Designing a minibinder against TTE2340

The target is TTE2340, a protein of the UPF0291 family from the bacterial phylum Bacillota. Its binding site is a helical surface where a strip of aliphatic and aromatic side chains runs among charged and polar ones.

Target sequence: MITKEMIDRINFLYHKSKSEGLTEEEKEEQRRLREAYVKEIKERVKRELDNLFADASHHHHHCHHHEH

Starting minibinder, 80 residues: SKRRLIELFRSLGEDLPDSPIAREVAVELAEELKRRAKRAKIPVSAARRAIRQLEAAIRGRVPFRDLIDAMIRFVQSLQQ

Predicted complex (target, then binder):
């Protein structure tokens, strides 16, 4: 689940890694957050890709359904 | 839907700094987008050019935000 707190923490750890470096616990946290972020964003993208190509199929018009 | 997908890509580009992690995520998503488009057999001339542009961006190791822009342009080129 991607939250503002997750994004803020990912960015904080990234910038800290470039300046001070990370402790071993912080490296593990960065890895966990990266994995969670990547998993969630891939799932969201996959859903939208499914919808996009299903929309192409769903574009199949109901021309054969008479309203009356 | 195209709009929601474009919004996701824009969020990715806005939420993360240009970093190896950000580029890795963008590359994986661009490759998934390419795989889906090829499988869907979208009309040949429009899809072929758009796919080549996306492949060039992936292969060229362009900056993170340029890859995001290429992905958005690719989605916009789809006839959906």
């Amino acid at each position: 689940m991607i939250t503002k707190e997750m994004i803020d923490r990912i960015n904080f750890l990234y910038h800290k890694s470039k300046s001070e470096g990370l402790t071993e616990e912080e490296k593990e946290e960065q890895r966990r957050l990266r994995e969670a972020y990547v998993k969630e964003i891939k799932e969201r993208v996959k859903r939208e890709l499914d919808n996009l190509f299903a929309d192409a199929s769903h574009h199949h018009h109901h021309c054969h359904h008479h309203e009356h | 839907s195209k709009r929601r997908l474009i919004e996701l890509f824009r969020s990715l580009g806005e939420d993360l700094p240009d970093s190896p992690i950000a580029r890795e995520v963008a590359v994986e998503l661009a490759e998934e987008l390419k795989r889906r488009a090829k499988r869907a057999k979208i009309p040949v001339s429009a899809a072929r050019r758009a796919i080549r542009q996306l492949e060039a961006a992936i292969r060229g190791r362009v900056p993170f935000r340029d890859l995001i822009d290429a992905m958005i342009r690719f989605v916009q080129s789809l006839q959906q």

Every statement about binding here rests on prediction, with structures and outcomes alike computed rather than measured.

The site includes target Ile7, Asn11 and Tyr14, along with a long helical stretch from Arg34 to Phe53. The starting binder meets it with helix 1, helix 2 and the loop between them. Each mutant carries one change in the binder and is compared with the incumbent, the best design so far, from which it is made.

1. Lys41Arg is predicted to leave binding about the same. Binder position 41 lies in a loop, and neither side chain makes lasting contact with the target. Exchanging one long, positive residue for another outside the interface probably gives the target little to respond to. The starting design remains the incumbent.

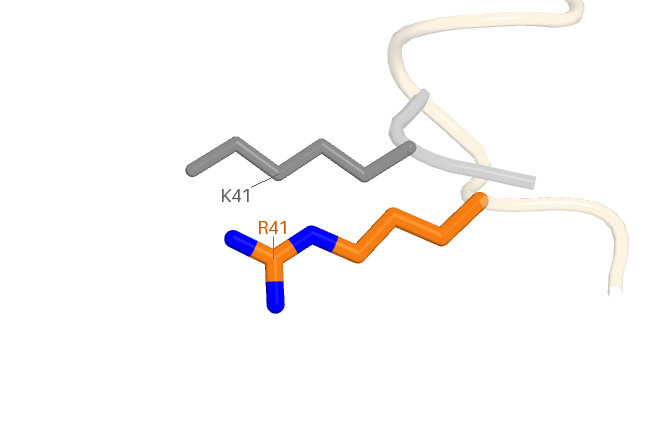
Binder change Lys41Arg is shown with the old side chain in gray and the new one in orange; target residues, blue in close-ups, are too distant to appear here. Each close-up shows one of several predicted models, with close polar atoms joined by dashes; a bond that most other predictions lack is treated as absent in the text.

2. Arg36Asn is predicted to weaken binding. In binder helix 2, arginine lies against target Leu49 and Phe53 and forms a salt bridge with Asp50, although it also sits near the target's positive Lys46. Asparagine still touches Leu49 and Phe53, but being short and neutral, it gives up both the salt bridge and the close approach of like charges. The bridge seems to be worth more than the repulsion costs. New contacts from binder Val25, Leu29 and Leu33 to target Tyr37, Ile41 and Leu49, respectively, do not compensate, and Arg36 stays.

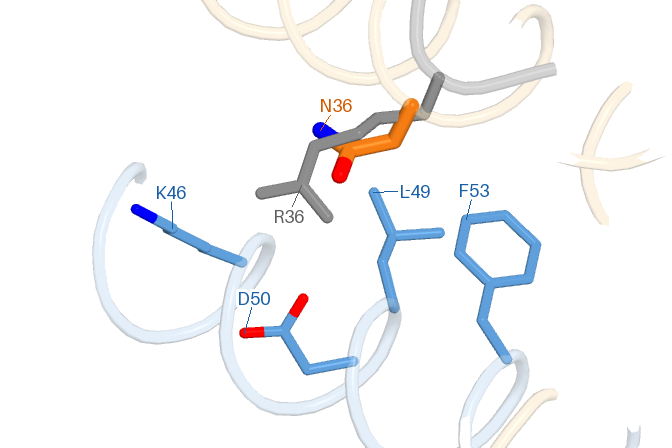
Binder change Arg36Asn is shown with target Lys46, Leu49, Asp50 and Phe53.

3. With Lys2Tyr, predicted binding is essentially unchanged. At the start of binder helix 1, either the lysine or the tyrosine rests against target Leu52. Elsewhere, binder Ile42 picks up target Phe53 while binder Leu5 loses target Leu49. A ring apparently offers Leu52 little beyond what lysine's hydrocarbon stem can supply, and the change is not kept.

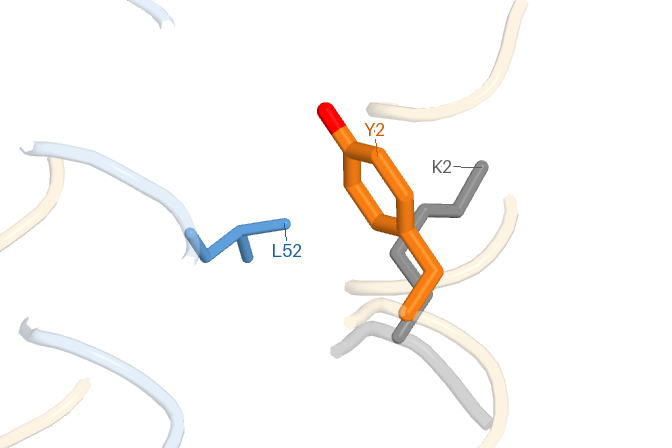
Binder change Lys2Tyr is shown beside target Leu52.

4. Leu12Phe leaves the modelled interface about as good as before. Leucine in binder helix 1 touches target Tyr37, and the larger phenylalanine reaches Ile41 as well. Meanwhile, a backbone hydrogen bond between binder Asp18 and target Tyr14 disappears. The gain and loss may cancel, or both may be minor. The incumbent keeps Leu12.

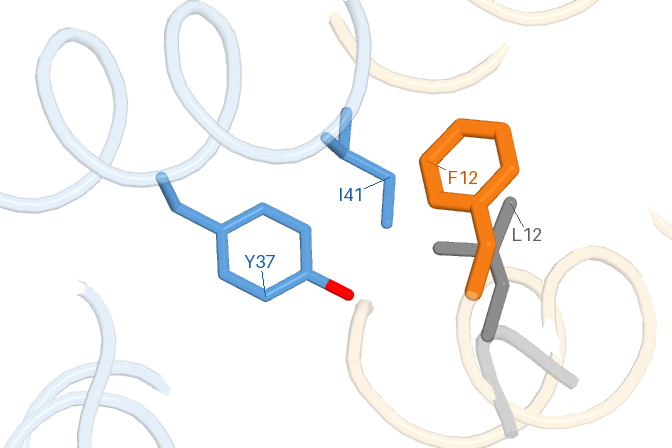
Binder change Leu12Phe is shown with target Tyr37 and Ile41.

5. The Ile21Phe mutant is predicted to bind far more tightly. From binder helix 2, isoleucine contacts only target Arg34, whereas phenylalanine extends across Arg34, Tyr37 and Val38. These residues lie on neighboring turns of the target helix, where an arginine stem, an aromatic ring and a small aliphatic group can form a continuous nonpolar patch. A broad ring plausibly buries that patch much better. Binder Arg36 also settles against target Asp50. The gain comes even though binder Val25 loses target Val38 and binder Asp18 loses its backbone hydrogen bond to target Tyr14. This mutant becomes the incumbent.

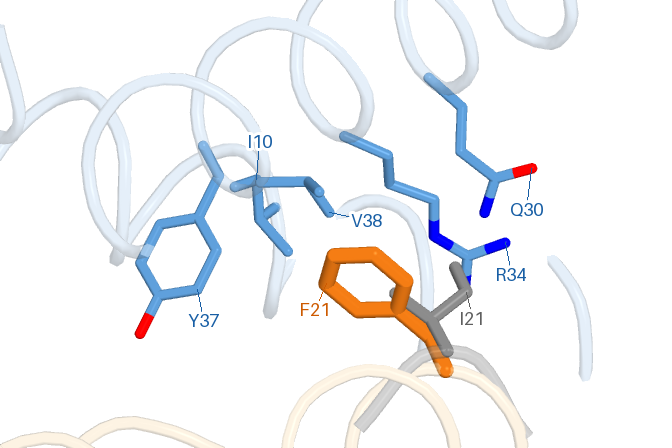
Binder change Ile21Phe is shown among target Ile10, Gln30, Arg34, Tyr37 and Val38.

6. With Ser19Phe, the modelled interface deteriorates. This residue sits in the binder loop just before helix 2 and touches target Tyr14 as either serine or phenylalanine. The surrounding contacts shift: binder Pro20 replaces Pro17 against Tyr14, and binder Phe21 reaches target Ile10. The new ring finds no additional partner, and its bulk may disturb a loop that fits well with a small polar residue. Ser19 is retained.

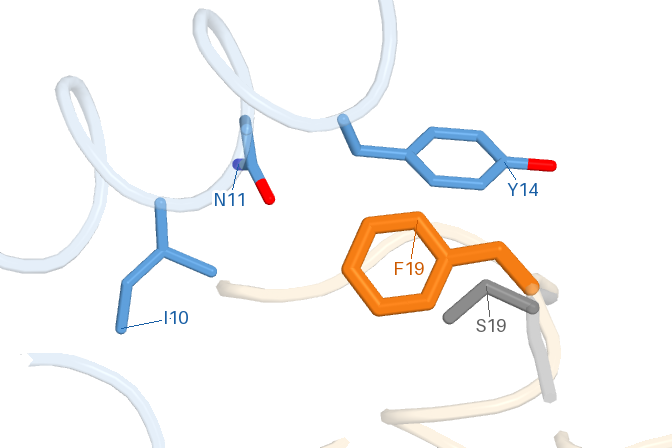
Binder change Ser19Phe is shown with target Ile10, Asn11 and Tyr14.

7. Ser11Gln makes no appreciable difference to predicted binding. Although binder helix 1 is part of the interface, this position has no persistent target partner with either polar side chain. Belonging to a binding helix does not in itself put a residue on the binding face. The incumbent stands.

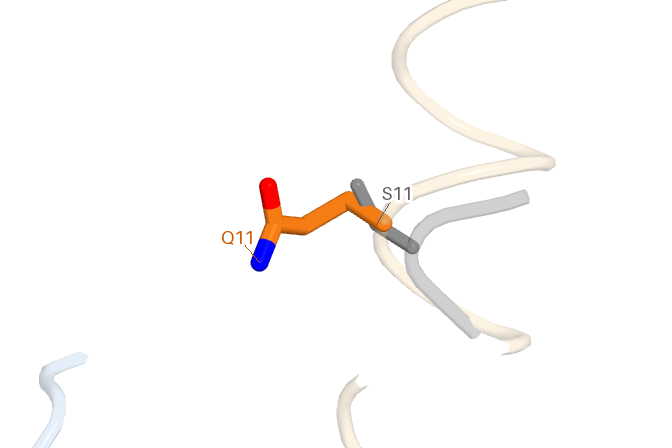
Binder change Ser11Gln is shown with no target residue near enough to draw.

8. Asp15Met is predicted to impair binding severely. In binder helix 1, both residues touch target Ile7 and make a backbone hydrogen bond with Asn11. Farther away, close contact is lost between binder Leu8 and target Val45 and between binder Arg36 and target Asp50, while binder Val25 and Leu33 gain target Tyr37 and Leu49, respectively. These shifts do not readily explain so large a decline. One possibility is that the short, negative aspartate favors the local shape where the helix gives way to the loop. Asp15 stays.

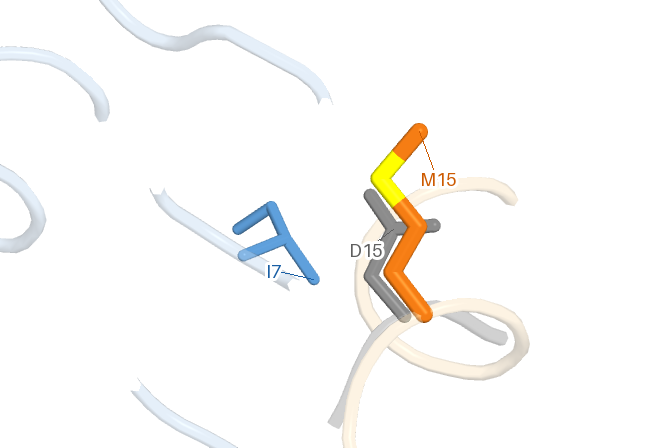
Binder change Asp15Met is shown next to target Ile7.

9. Predicted binding holds steady with Leu8Gln. Leucine in binder helix 1 lies against target Arg44 and Val45, while the more polar glutamine keeps only Arg44. Binder Arg36 also sits less snugly against target Asp50. The result suggests that this position's hydrophobic contact with Val45 is dispensable, perhaps because other binder residues also cover that valine. The change is not adopted.

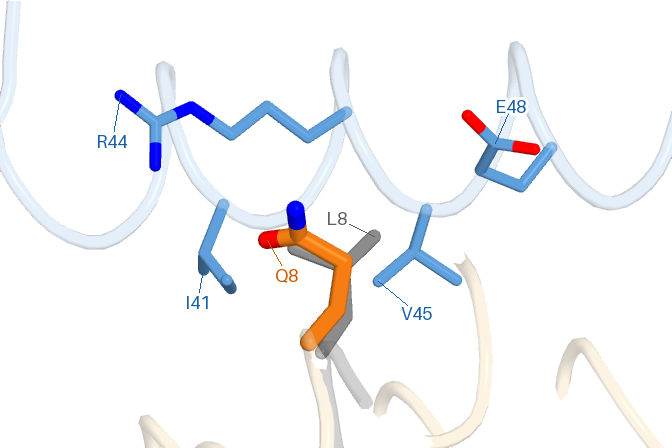
Binder change Leu8Gln is shown with target Ile41, Arg44, Val45 and Glu48.

10. Glu55Asp is predicted neither to boost nor to diminish binding. It shortens an acidic side chain in binder helix 3 while preserving the charge. Neither version engages the target consistently, which fits the neutral result, and Glu55 remains.

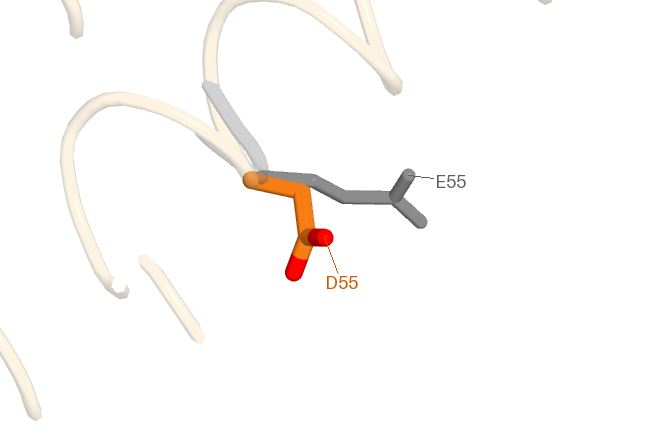
Binder change Glu55Asp is shown without target residues, none being close enough.

11. The Arg4Lys mutant is expected to bind about as well as the incumbent. Both side chains reach from binder helix 1 to lie against target Glu48. Each is long, flexible and positive, so either seems a suitable neighbor for this acidic residue. Arg4 is kept.

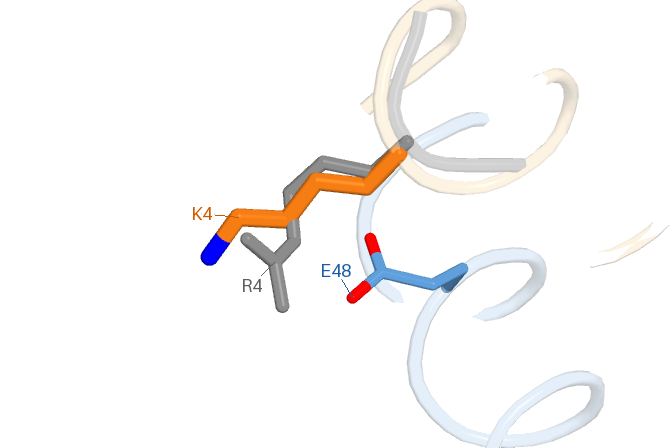
Binder change Arg4Lys is shown beside target Glu48.

12. Val25Leu is predicted to strengthen binding. One turn along binder helix 2 from Phe21, valine only grazes target Tyr37, Val38 and Ile41. Leucine reaches farther and makes firm contact with Tyr37 and Val38, probably filling space beside the Phe21 ring. Its greater preference for helices may help too. Some contact is lost elsewhere, from binder Leu5, Leu29 and Arg36 to target Leu49, Lys42 and Asp50, respectively, though the salt bridge to Asp50 survives. The new incumbent carries both Phe21 and Leu25.

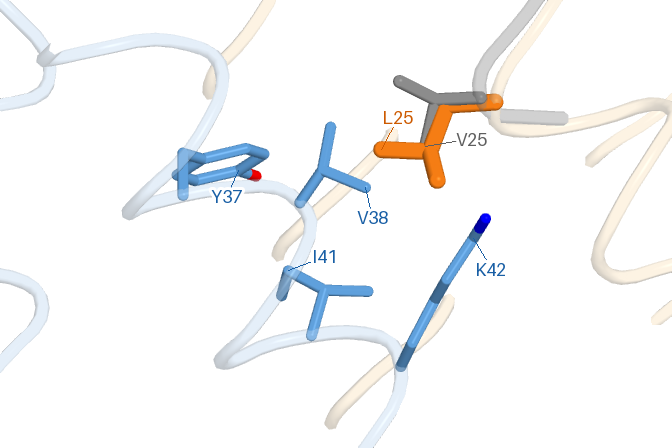
Binder change Val25Leu is shown with target Tyr37, Val38, Ile41 and Lys42.

13. Lys41Arg, now made on this incumbent, again has little effect on predicted binding. The binder loop residue still lacks a regular target partner in either form. A salt bridge between binder Arg4 and target Glu48 drops out without evident cost, hinting that it contributes little. Lys41 stays.

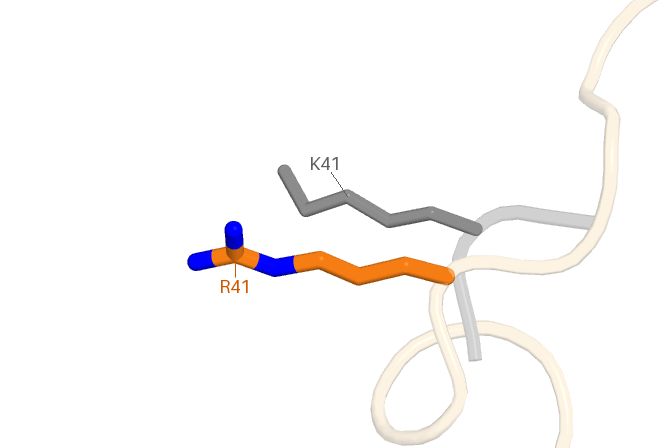
Binder change Lys41Arg is shown with no target residue within drawing range.

14. With Asp69Ser, the modelled interface neither improves nor deteriorates. The change removes a negative charge from binder helix 4, at a position where neither residue maintains contact with the target. The bridge from binder Arg4 to target Glu48 is again lost, supporting the inference that it is optional. The incumbent is unchanged.

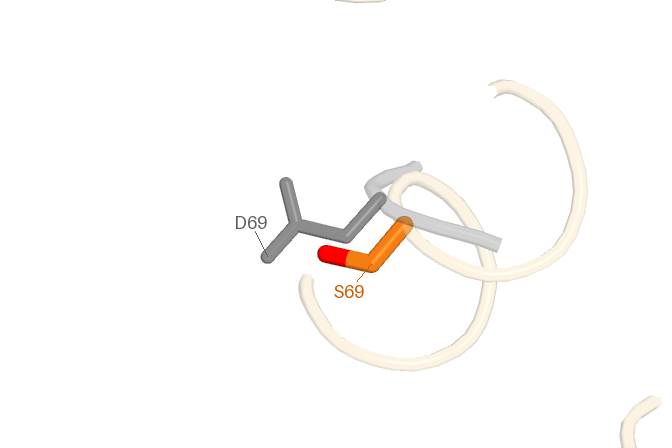
Binder change Asp69Ser is shown, with the target too distant to be drawn.

15. Glu28Asp is predicted to preserve binding at about the same level. Glutamate in binder helix 2 forms a salt bridge with target Lys42. The shorter aspartate keeps that bridge and also nestles against the lysine, while binder Leu25 gains target Ile41 and Lys42. Either acid apparently satisfies this site, and extra contacts need not mean a better prediction. Glu28 is retained.

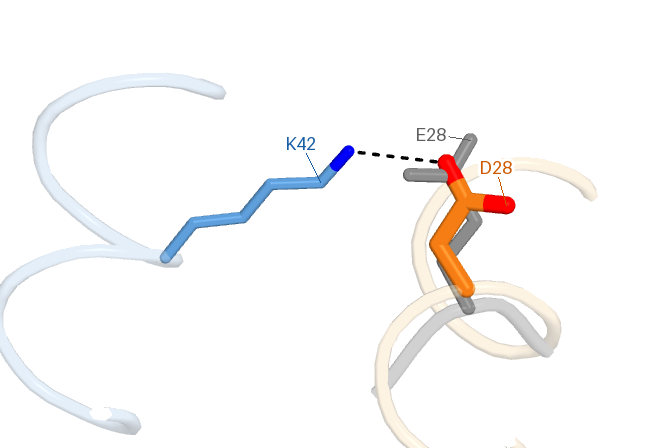
Binder change Glu28Asp is shown with target Lys42.

16. Leu8Gln, repeated with Leu25 present, once more leaves predicted binding much as it was. Glutamine in binder helix 1 again keeps target Arg44 and lets go of Val45. Binder Leu5 trades target Val45 for Leu49, and binder Ile42 loses target Phe53. Similar outcomes in both backgrounds suggest that position 8 tolerates this polar residue without benefiting from it. The change is not carried forward.

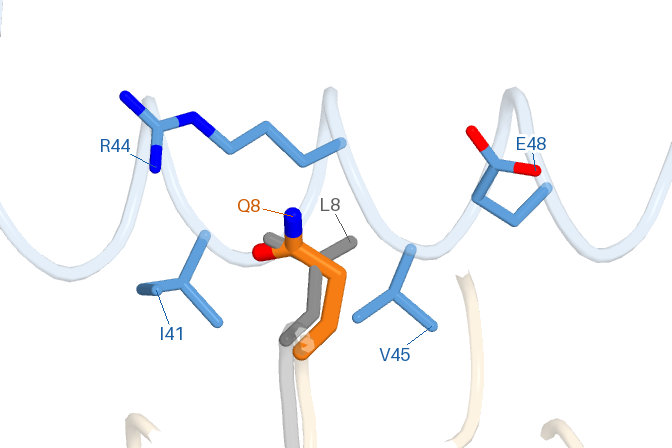
Binder change Leu8Gln is shown among target Ile41, Arg44, Val45 and Glu48.

The best design overall combines Ile21Phe and Val25Leu. It is predicted to bind far more tightly than the starting design, and its interface is modelled with confidence.

Final sequence: SKRRLIELFRSLGEDLPDSPFARELAVELAEELKRRAKRAKIPVSAARRAIRQLEAAIRGRVPFRDLIDAMIRFVQSLQQ

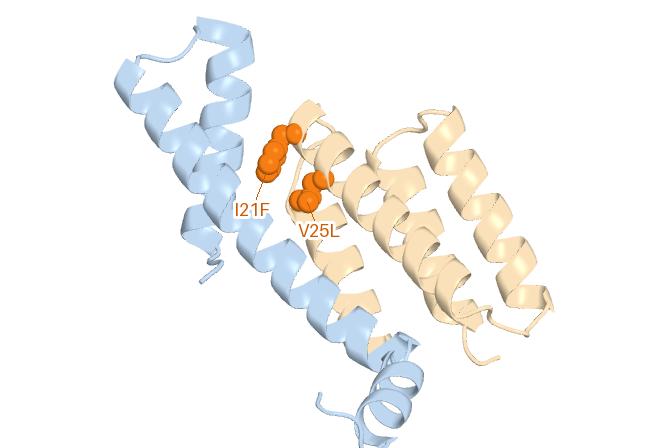
The whole final complex is shown with the target in pale blue, the binder in pale orange and the side chains that differ from the start as orange spheres.

Above all, the predictions favor good hydrophobic coverage of target Tyr37 and Val38 from binder helix 2, with an aromatic ring at position 21 that also meets target Arg34 and the reach of leucine at position 25. On either side of this patch, they favor keeping binder Asp15 near target Ile7 and Asn11, and binder Arg36, whose long stem and positive tip suit target Leu49, Phe53 and Asp50. In the final model, binder Leu5, Phe9 and Leu29 also cover target Val45, while binder Ala37, Ala40, Ile42 and Leu78 surround target Phe53, though no mutant tests these positions.

The predictions allow more freedom elsewhere in the binder: either acid at position 28 opposite target Lys42, arginine or lysine at position 4 opposite target Glu48, and the alternatives tried at positions 2, 8 and 12. The changes tried outside the interface bring no predicted gain. For tighter predicted binding, avoid methionine in place of binder Asp15, asparagine in place of Arg36 and a bulky phenylalanine in place of the loop's Ser19, and put added hydrophobic bulk where a side chain falls short of the target's Tyr37 and Val38 patch.